# Substitutions in a minibinder against a Pseudomonas DUF6036 protein

The target was a DUF6036 domain-containing protein from Pseudomonas.

Target sequence: MLHLDTPLALAVRTLFDRALPLLKSRPPGTVKIYVFGGCALHILTNARGSADVDAEVKASEKLLRDEIRAVYTAPEDYEQNGLDLSVVFNQQFNNSLCPLHEDYEDRAIPLADHQASPMQVFIAHPIDLAISKLGRFTQRDQEDIHLLIGAGNLDLAEFDSLAREAIDYYPCDKGTVTSCLRLVLDEAREKKS

Starting minibinder sequence: SRARRFLVFVKRRYENLYDWVEEELEEAKENGDEEGIAMFEENLKILKEAIEVTQKEIEILEETGKPVKLPLDEEAFDNAFKTFIPLQ

Co-folded model of the target and the binder:
Amino acid sequence: MLHLDTPLALAVRTLFDRALPLLKSRPPGTVKIYVFGGCALHILTNARGSADVDAEVKASEKLLRDEIRAVYTAPEDYEQNGLDLSVVFNQQFNNSLCPLHEDYEDRAIPLADHQASPMQVFIAHPIDLAISKLGRFTQRDQEDIHLLIGAGNLDLAEFDSLAREAIDYYPCDKGTVTSCLRLVLDEAREKKS
Amino acid sequence: SRARRFLVFVKRRYENLYDWVEEELEEAKENGDEEGIAMFEENLKILKEAIEVTQKEIEILEETGKPVKLPLDEEAFDNAFKTFIPLQ
């Protein structure tokens, strides 16, 4: 279940919608956006917020992609429980820097019914989001993976299988990333017993 | 067909990294960071070779139906990846 009506989720959608005027008359799917990181975690689990939007913007033309990313530069302000908050598009995010399965686009979850839209925004599938966190694997990343498991949207056997495929071609630290995977799986299996 | 999708995916990842390193190189030039310029230029050469090798692997797969792995300096690529691409 996606948590789309939270203040953060609405702010993220408002931020992405800034680019719609640039896409007038463009065919469906001209721009596809894949959200990872804390905003994806929030939408999937409602477990925590995020100050950054970590998303891969794919456009039919490089110049168009650059124009869209420029529109995302300003923070998006929003209010939650009387607090003034903001979220900022992370211009430095690149999902090629993390472990990632080649089929992640096929599993990605539409943010809206956007098949006719020139801009299509997707949330990374829980498995692909979990895989992406194995590269850096901070304490926060470990907690996030367990939140994804606890939300019941992440089959451990499927996660193990797909993560190993993604690690197989990750350019460095395969042994370290494999050990991180094993640690998370062992912890999750102990909690079930 | 999975072999082809995989190679296309890998090539796209190298192309994304190439673009990212180009942005870093441009910034280094603006700042007069001569050590950064030298590093990023070397990394672009390594990524360009990886892209070209992967493209040849795709072409061979399409022509013969058999996947092949062409030689690539994996240590040079690994070192380039580690030196200035932080893990997220």
């Amino acid at each position: 279940m996606l948590h789309l009506d939270t203040p953060l989720a609405l702010a993220v959608r408002t931020l992405f919608d800034r680019a719609l005027p640039l896409l007038k008359s463009r065919p469906p799917g001209t721009v596809k956006i894949y959200v990872f990181g804390g905003c994806a975690l929030h939408i999937l689990t409602n477990a925590r917020g995020s100050a950054d939007v970590d998303a891969e913007v794919k456009a039919s033309e490089k110049l168009l992609r650059d124009e869209i990313r420029a529109v995302y530069t300003a923070p998006e302000d929003y209010e939650q429980n009387g607090l003034d908050l903001s979220v900022v598009f992370n211009q430095q995010f690149n999902n090629s820097l993390c472990p990632l399965h080649e089929d992640y686009e096929d599993r990605a979850i539409p943010l809206a019914d956007h098949q006719a839209s020139p801009m299509q925004v997707f949330i990374a599938h829980p498995i692909d989001l979990a895989i992406s966190k194995l590269g850096r694997f901070t304490q926060r990343d470990q907690e996030d993976i367990h939140l994804l498991i606890g939300a019941g949207n992440l089959d451990l056997a499927e996660f193990d299988s797909l993560a190993r495929e993604a690690i197989d071609y990750y350019p460095c630290d395969k042994g370290t990333v494999t050990s991180c995977l094993r640690l998370v799986l062992d912890e999750a299996r102990e909690k079930k017993s | 067909s999975r072999a082809r999708r995989f190679l296309v995916f890998v090539k796209r990842r190298y192309e994304n990294l190439y673009d990212w390193v180009e942005e870093e190189l441009e910034e280094a030039k603006e700042n007069g960071d001569e050590e950064g310029i030298a590093m990023f230029e070397e990394n672009l050469k390594i990524l360009k070779e990886a892209i070209e090798v992967t493209q040849k692997e795709i072409e061979i797969l399409e022509e013969t139906g058999k996947p092949v792995k062409l030689p690539l300096d994996e240590e040079a690529f690994d070192n380039a990846f580690k030196t200035f691409i932080p893990l997220q």

All structures and effects came from computing and comparing models of the complex, and none was measured.

1. The binder substitution Phe6→Val, in helix 1, made predicted binding much stronger. Phenylalanine had rested against target Tyr169, whereas valine met both Tyr169 and Glu102. Elsewhere, binder Arg2 gained packing against target Glu165, and binder Lys82 formed a salt bridge with target Asp173, although binder Asp78 also approached that negative charge. The smaller side chain may have let the binder settle more closely. This candidate became the template, the best design so far and the basis for further substitution.

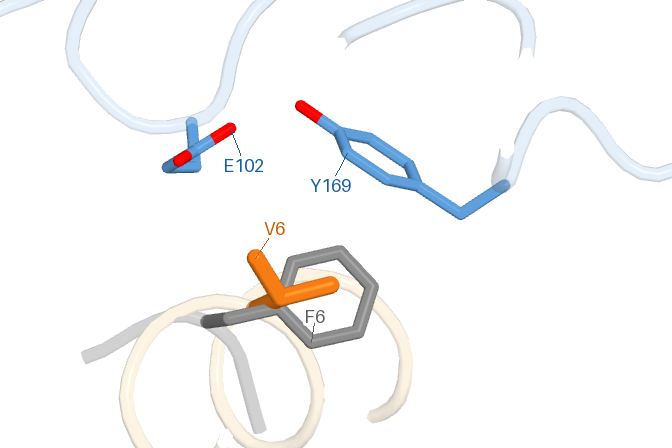
Phe6→Val, with the old side chain in gray, the new one in orange, and target Glu102 and Tyr169 in blue. The close-ups each come from a single predicted structure, whose polar contacts are dashed; a bond that most other predictions lack is treated as absent in the text.

2. Phe81→Asp, in helix 3, was predicted to impair binding. The aromatic ring had lain against target Leu97, Tyr170, Pro171 and Cys172, but aspartate only grazed Cys172. The salt bridge from binder Lys82 to target Asp173 also disappeared. A short, charged side chain was probably a poor cover for this largely hydrophobic patch, and the template kept Phe81.

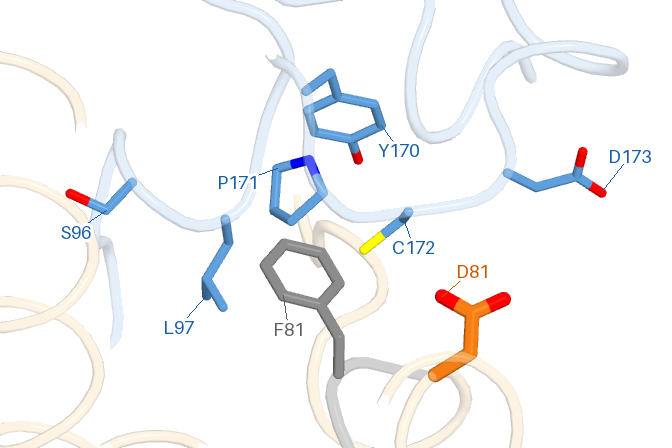
Phe81→Asp beside target Ser96, Leu97 and the stretch from Tyr170 to Asp173.

3. With Leu17→Arg in helix 1, the candidate was far less likely to bind, by the model. Leucine had fitted against target Ser96 and Leu97, which arginine scarcely touched. Binder Asn16 also lost its hydrogen bond to target Ser96, and binder Trp20 its packing against target Leu97. The long, charged side chain apparently disturbed its neighbors as well as failing to replace a nonpolar contact. Leu17 was retained.

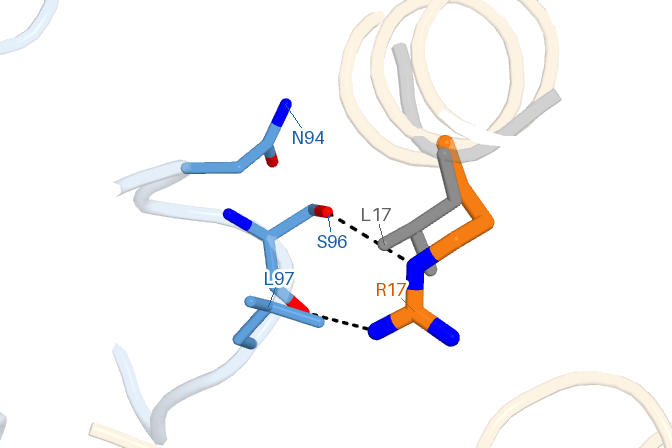
Leu17→Arg with target Asn94, Ser96 and Leu97.

4. The calculation strongly disfavored Arg13→His, also in helix 1. Histidine preserved the packing against target Ser96 and Leu100 but lacked arginine's hydrogen bonds to the target backbone at Asn95, Ser96 and Cys98. Arginine can donate hydrogen bonds to several carbonyl groups at once, and the shorter histidine presumably could not span these sites. The template was unchanged.

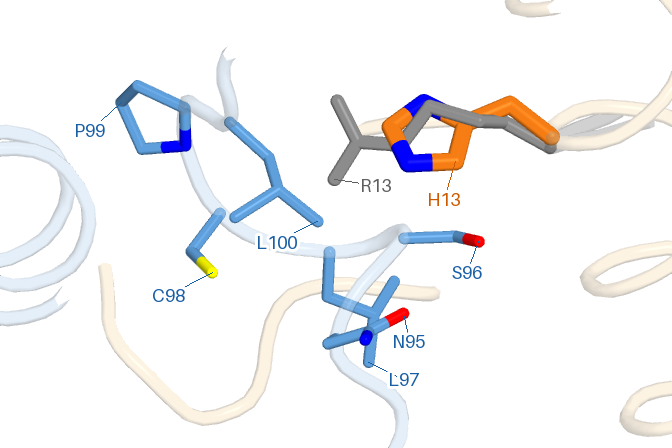
Arg13→His alongside the target segment from Asn95 to Leu100.

5. Phe77→Leu, in helix 3, was predicted to be advantageous. Both side chains sat against target Pro171, so the contacts alone did not explain the gain. The smaller aliphatic group may have fitted the proline ring more comfortably. Leu77 joined Val6 in the template.

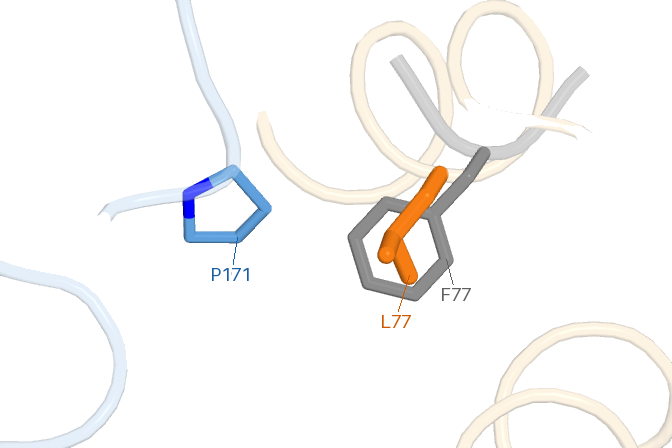
Phe77→Leu next to target Pro171.

6. Val10→Met, in helix 1, left predicted binding about the same. Methionine leaned on target Tyr169 as valine had, and its extra length found no new partner. A small hydrophobic residue seemed sufficient here, and Val10 stayed.

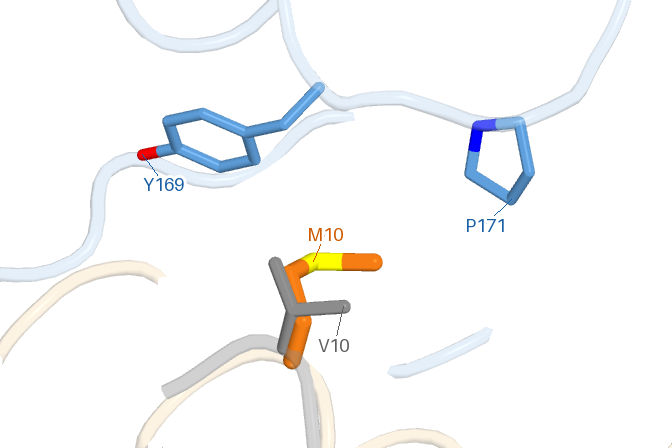
Val10→Met with target Tyr169 and Pro171.

7. Phe84→Leu, in helix 3, was favored by the calculation. Leucine maintained the contact with target Leu97, which binder Ile85 now touched as well. In helix 1, binder Arg12 gained a salt bridge to target Glu105, while also nearing the like charge of target Lys58. Removing the bulky ring may have allowed a small adjustment across the interface. Leu84 was carried forward in the new template.

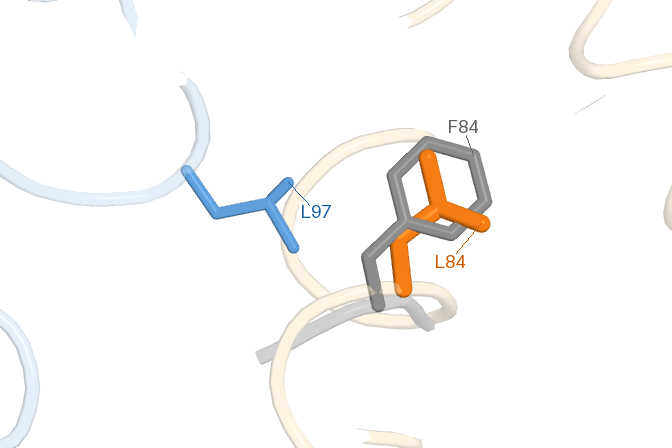
Phe84→Leu beside target Leu97.

8. Predicted binding was much weaker after Leu17→Lys in helix 1. Leucine's packing against target Ser96 and Leu97 gave way to a marginal contact with Leu97. Other contacts shifted: binder Tyr14 reached target Pro171, for example, but binder Arg13 and Phe81 lost their packing against target Leu100 and Leu97, respectively. As with arginine, the result suggested that a long, positively charged residue could not stand in for leucine, which remained in the template.

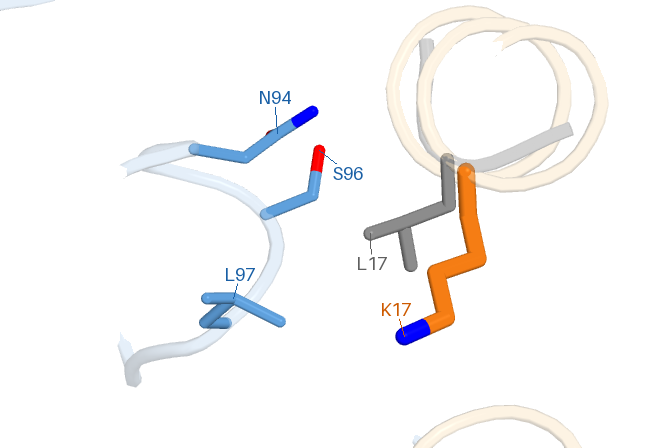
Leu17→Lys near target Asn94, Ser96 and Leu97.

9. Phe81→Tyr, in helix 3, was predicted to be tolerated, with no clear gain. Tyrosine covered the same target residues as phenylalanine: Leu97, Tyr170, Pro171 and Cys172. Taken with the aspartate candidate, this implied that the broad ring surface mattered and that an added hydroxyl made little difference. Phe81 was kept.

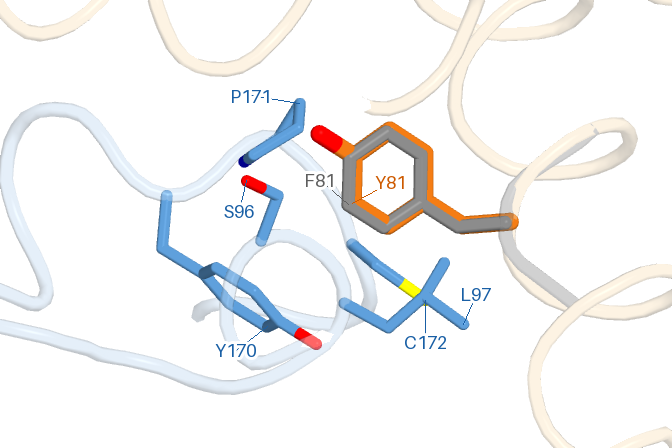
Phe81→Tyr with target Ser96, Leu97, Tyr170, Pro171 and Cys172.

10. The candidate carrying Trp20→Phe in helix 1 was about as likely to bind as the template, by the model. Tryptophan had spanned target Gln92, Asn94 and Leu97, whereas the smaller ring reached only Gln92. The wider coverage of the indole therefore appeared dispensable, although the template retained it.

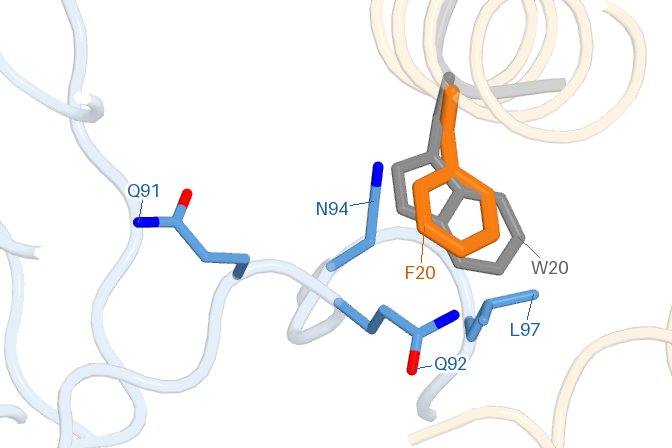
Trp20→Phe with target Gln91, Gln92, Asn94 and Leu97.

11. Glu24→Val, in helix 1, was neither favored nor disfavored by the calculation. Glutamate's hydrogen bond to target Gln92 was replaced by a glancing contact, and binder Arg12 lost its salt bridge to target Glu105. Both interactions may have been worth little, as is common when water competes for polar groups. Valine was not adopted.

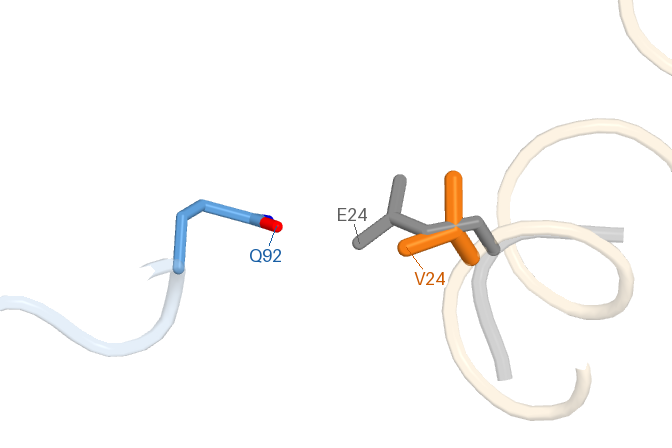
Glu24→Val beside target Gln92.

12. Gln88→Leu, in the binder's terminal loop, had little effect on predicted binding. Glutamine had hydrogen-bonded to the backbone of target Asn94 and touched Leu97, while leucine lay against target Phe93, Asn94 and Leu97. The added packing may have offset the lost hydrogen bond. The template kept Gln88.

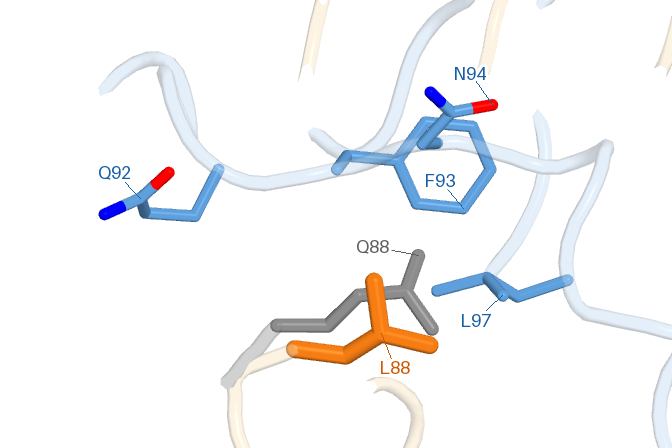
Gln88→Leu with target Gln92, Phe93, Asn94 and Leu97.

13. Glu24→Ala, in helix 1, was predicted to be neutral. Alanine gave up the hydrogen bond to target Gln92 and made no persistent contact of its own. Since shortening the side chain carried no evident cost, the glutamate probably contributed little. The template stayed as it was.

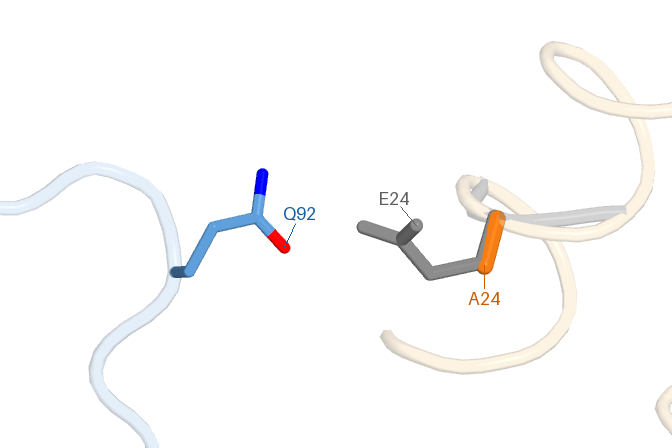
Glu24→Ala with target Gln92.

14. Glu24→Ile, at the same position, left predicted binding essentially unchanged. Isoleucine merely brushed target Gln92, glutamate's hydrogen-bonding partner. The larger nonpolar group seemed to find no useful surface to bury, and Glu24 was retained.

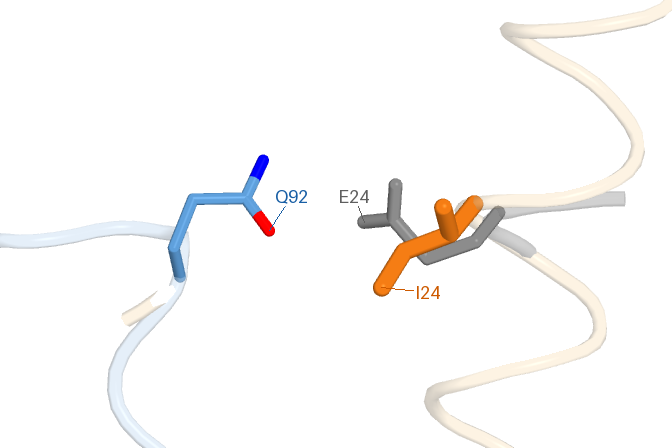
Glu24→Ile next to target Gln92.

15. Leu84→Lys, in helix 3, was predicted to be damaging. Leucine had nestled against target Leu97, but lysine had no lasting contact with the target. Binder Glu24 also lost its hydrogen bond to target Gln92, while binder Tyr14 gained packing against target Pro171. Given the tolerance at position 24, the missing hydrophobic contact was the likelier cause. Lysine was not carried forward.

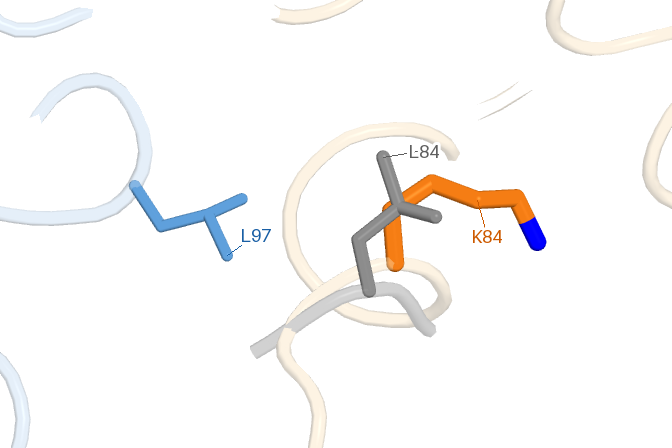
Leu84→Lys with target Leu97.

The best design overall was candidate 7, which combined Phe6→Val, Phe77→Leu and Phe84→Leu. Its predicted binding was much stronger than that of the starting minibinder, and its interface was modelled with confidence.

Final sequence: SRARRVLVFVKRRYENLYDWVEEELEEAKENGDEEGIAMFEENLKILKEAIEVTQKEIEILEETGKPVKLPLDEEALDNAFKTLIPLQ

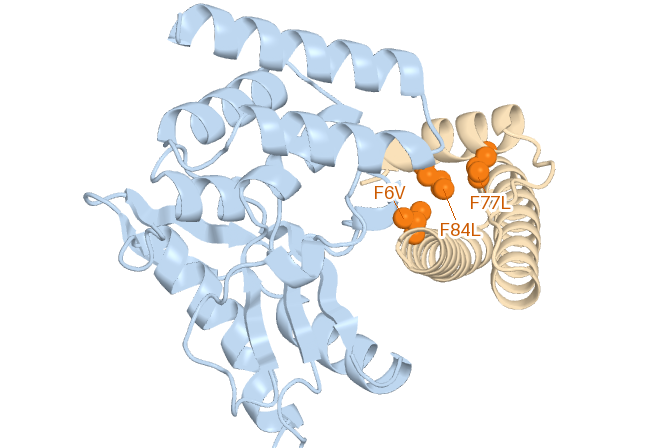
The final complex, with the target in pale blue, the binder in pale orange, and the substituted side chains Val6, Leu77 and Leu84 as orange spheres.

For this target, the predictions favored a binder that engaged the segment from Asn95 to Leu100 and the patch from Tyr169 to Cys172. In binder helix 1, the most sensitive of the tested sites called for arginine at 13, to hydrogen-bond with the target backbone, leucine at 17, against target Ser96 and Leu97, and a compact valine at 6, beside target Glu102 and Tyr169. Binder Phe9 added packing, and Arg2 and Arg5 paired with acidic target residues, but these were never varied.

In binder helix 3, the predictions favored an aromatic ring at 81, either phenylalanine or tyrosine, and leucines at 77 and 84, against target Pro171 and Leu97, respectively. Binder positions 10, 20, 24 and 88 accepted the alternatives tried without clear benefit. The choices to avoid, by the model, were phenylalanine at 6, 77 or 84, histidine at 13, and charged side chains at 17, 81 or 84, where hydrophobic binder residues gathered around target Leu97.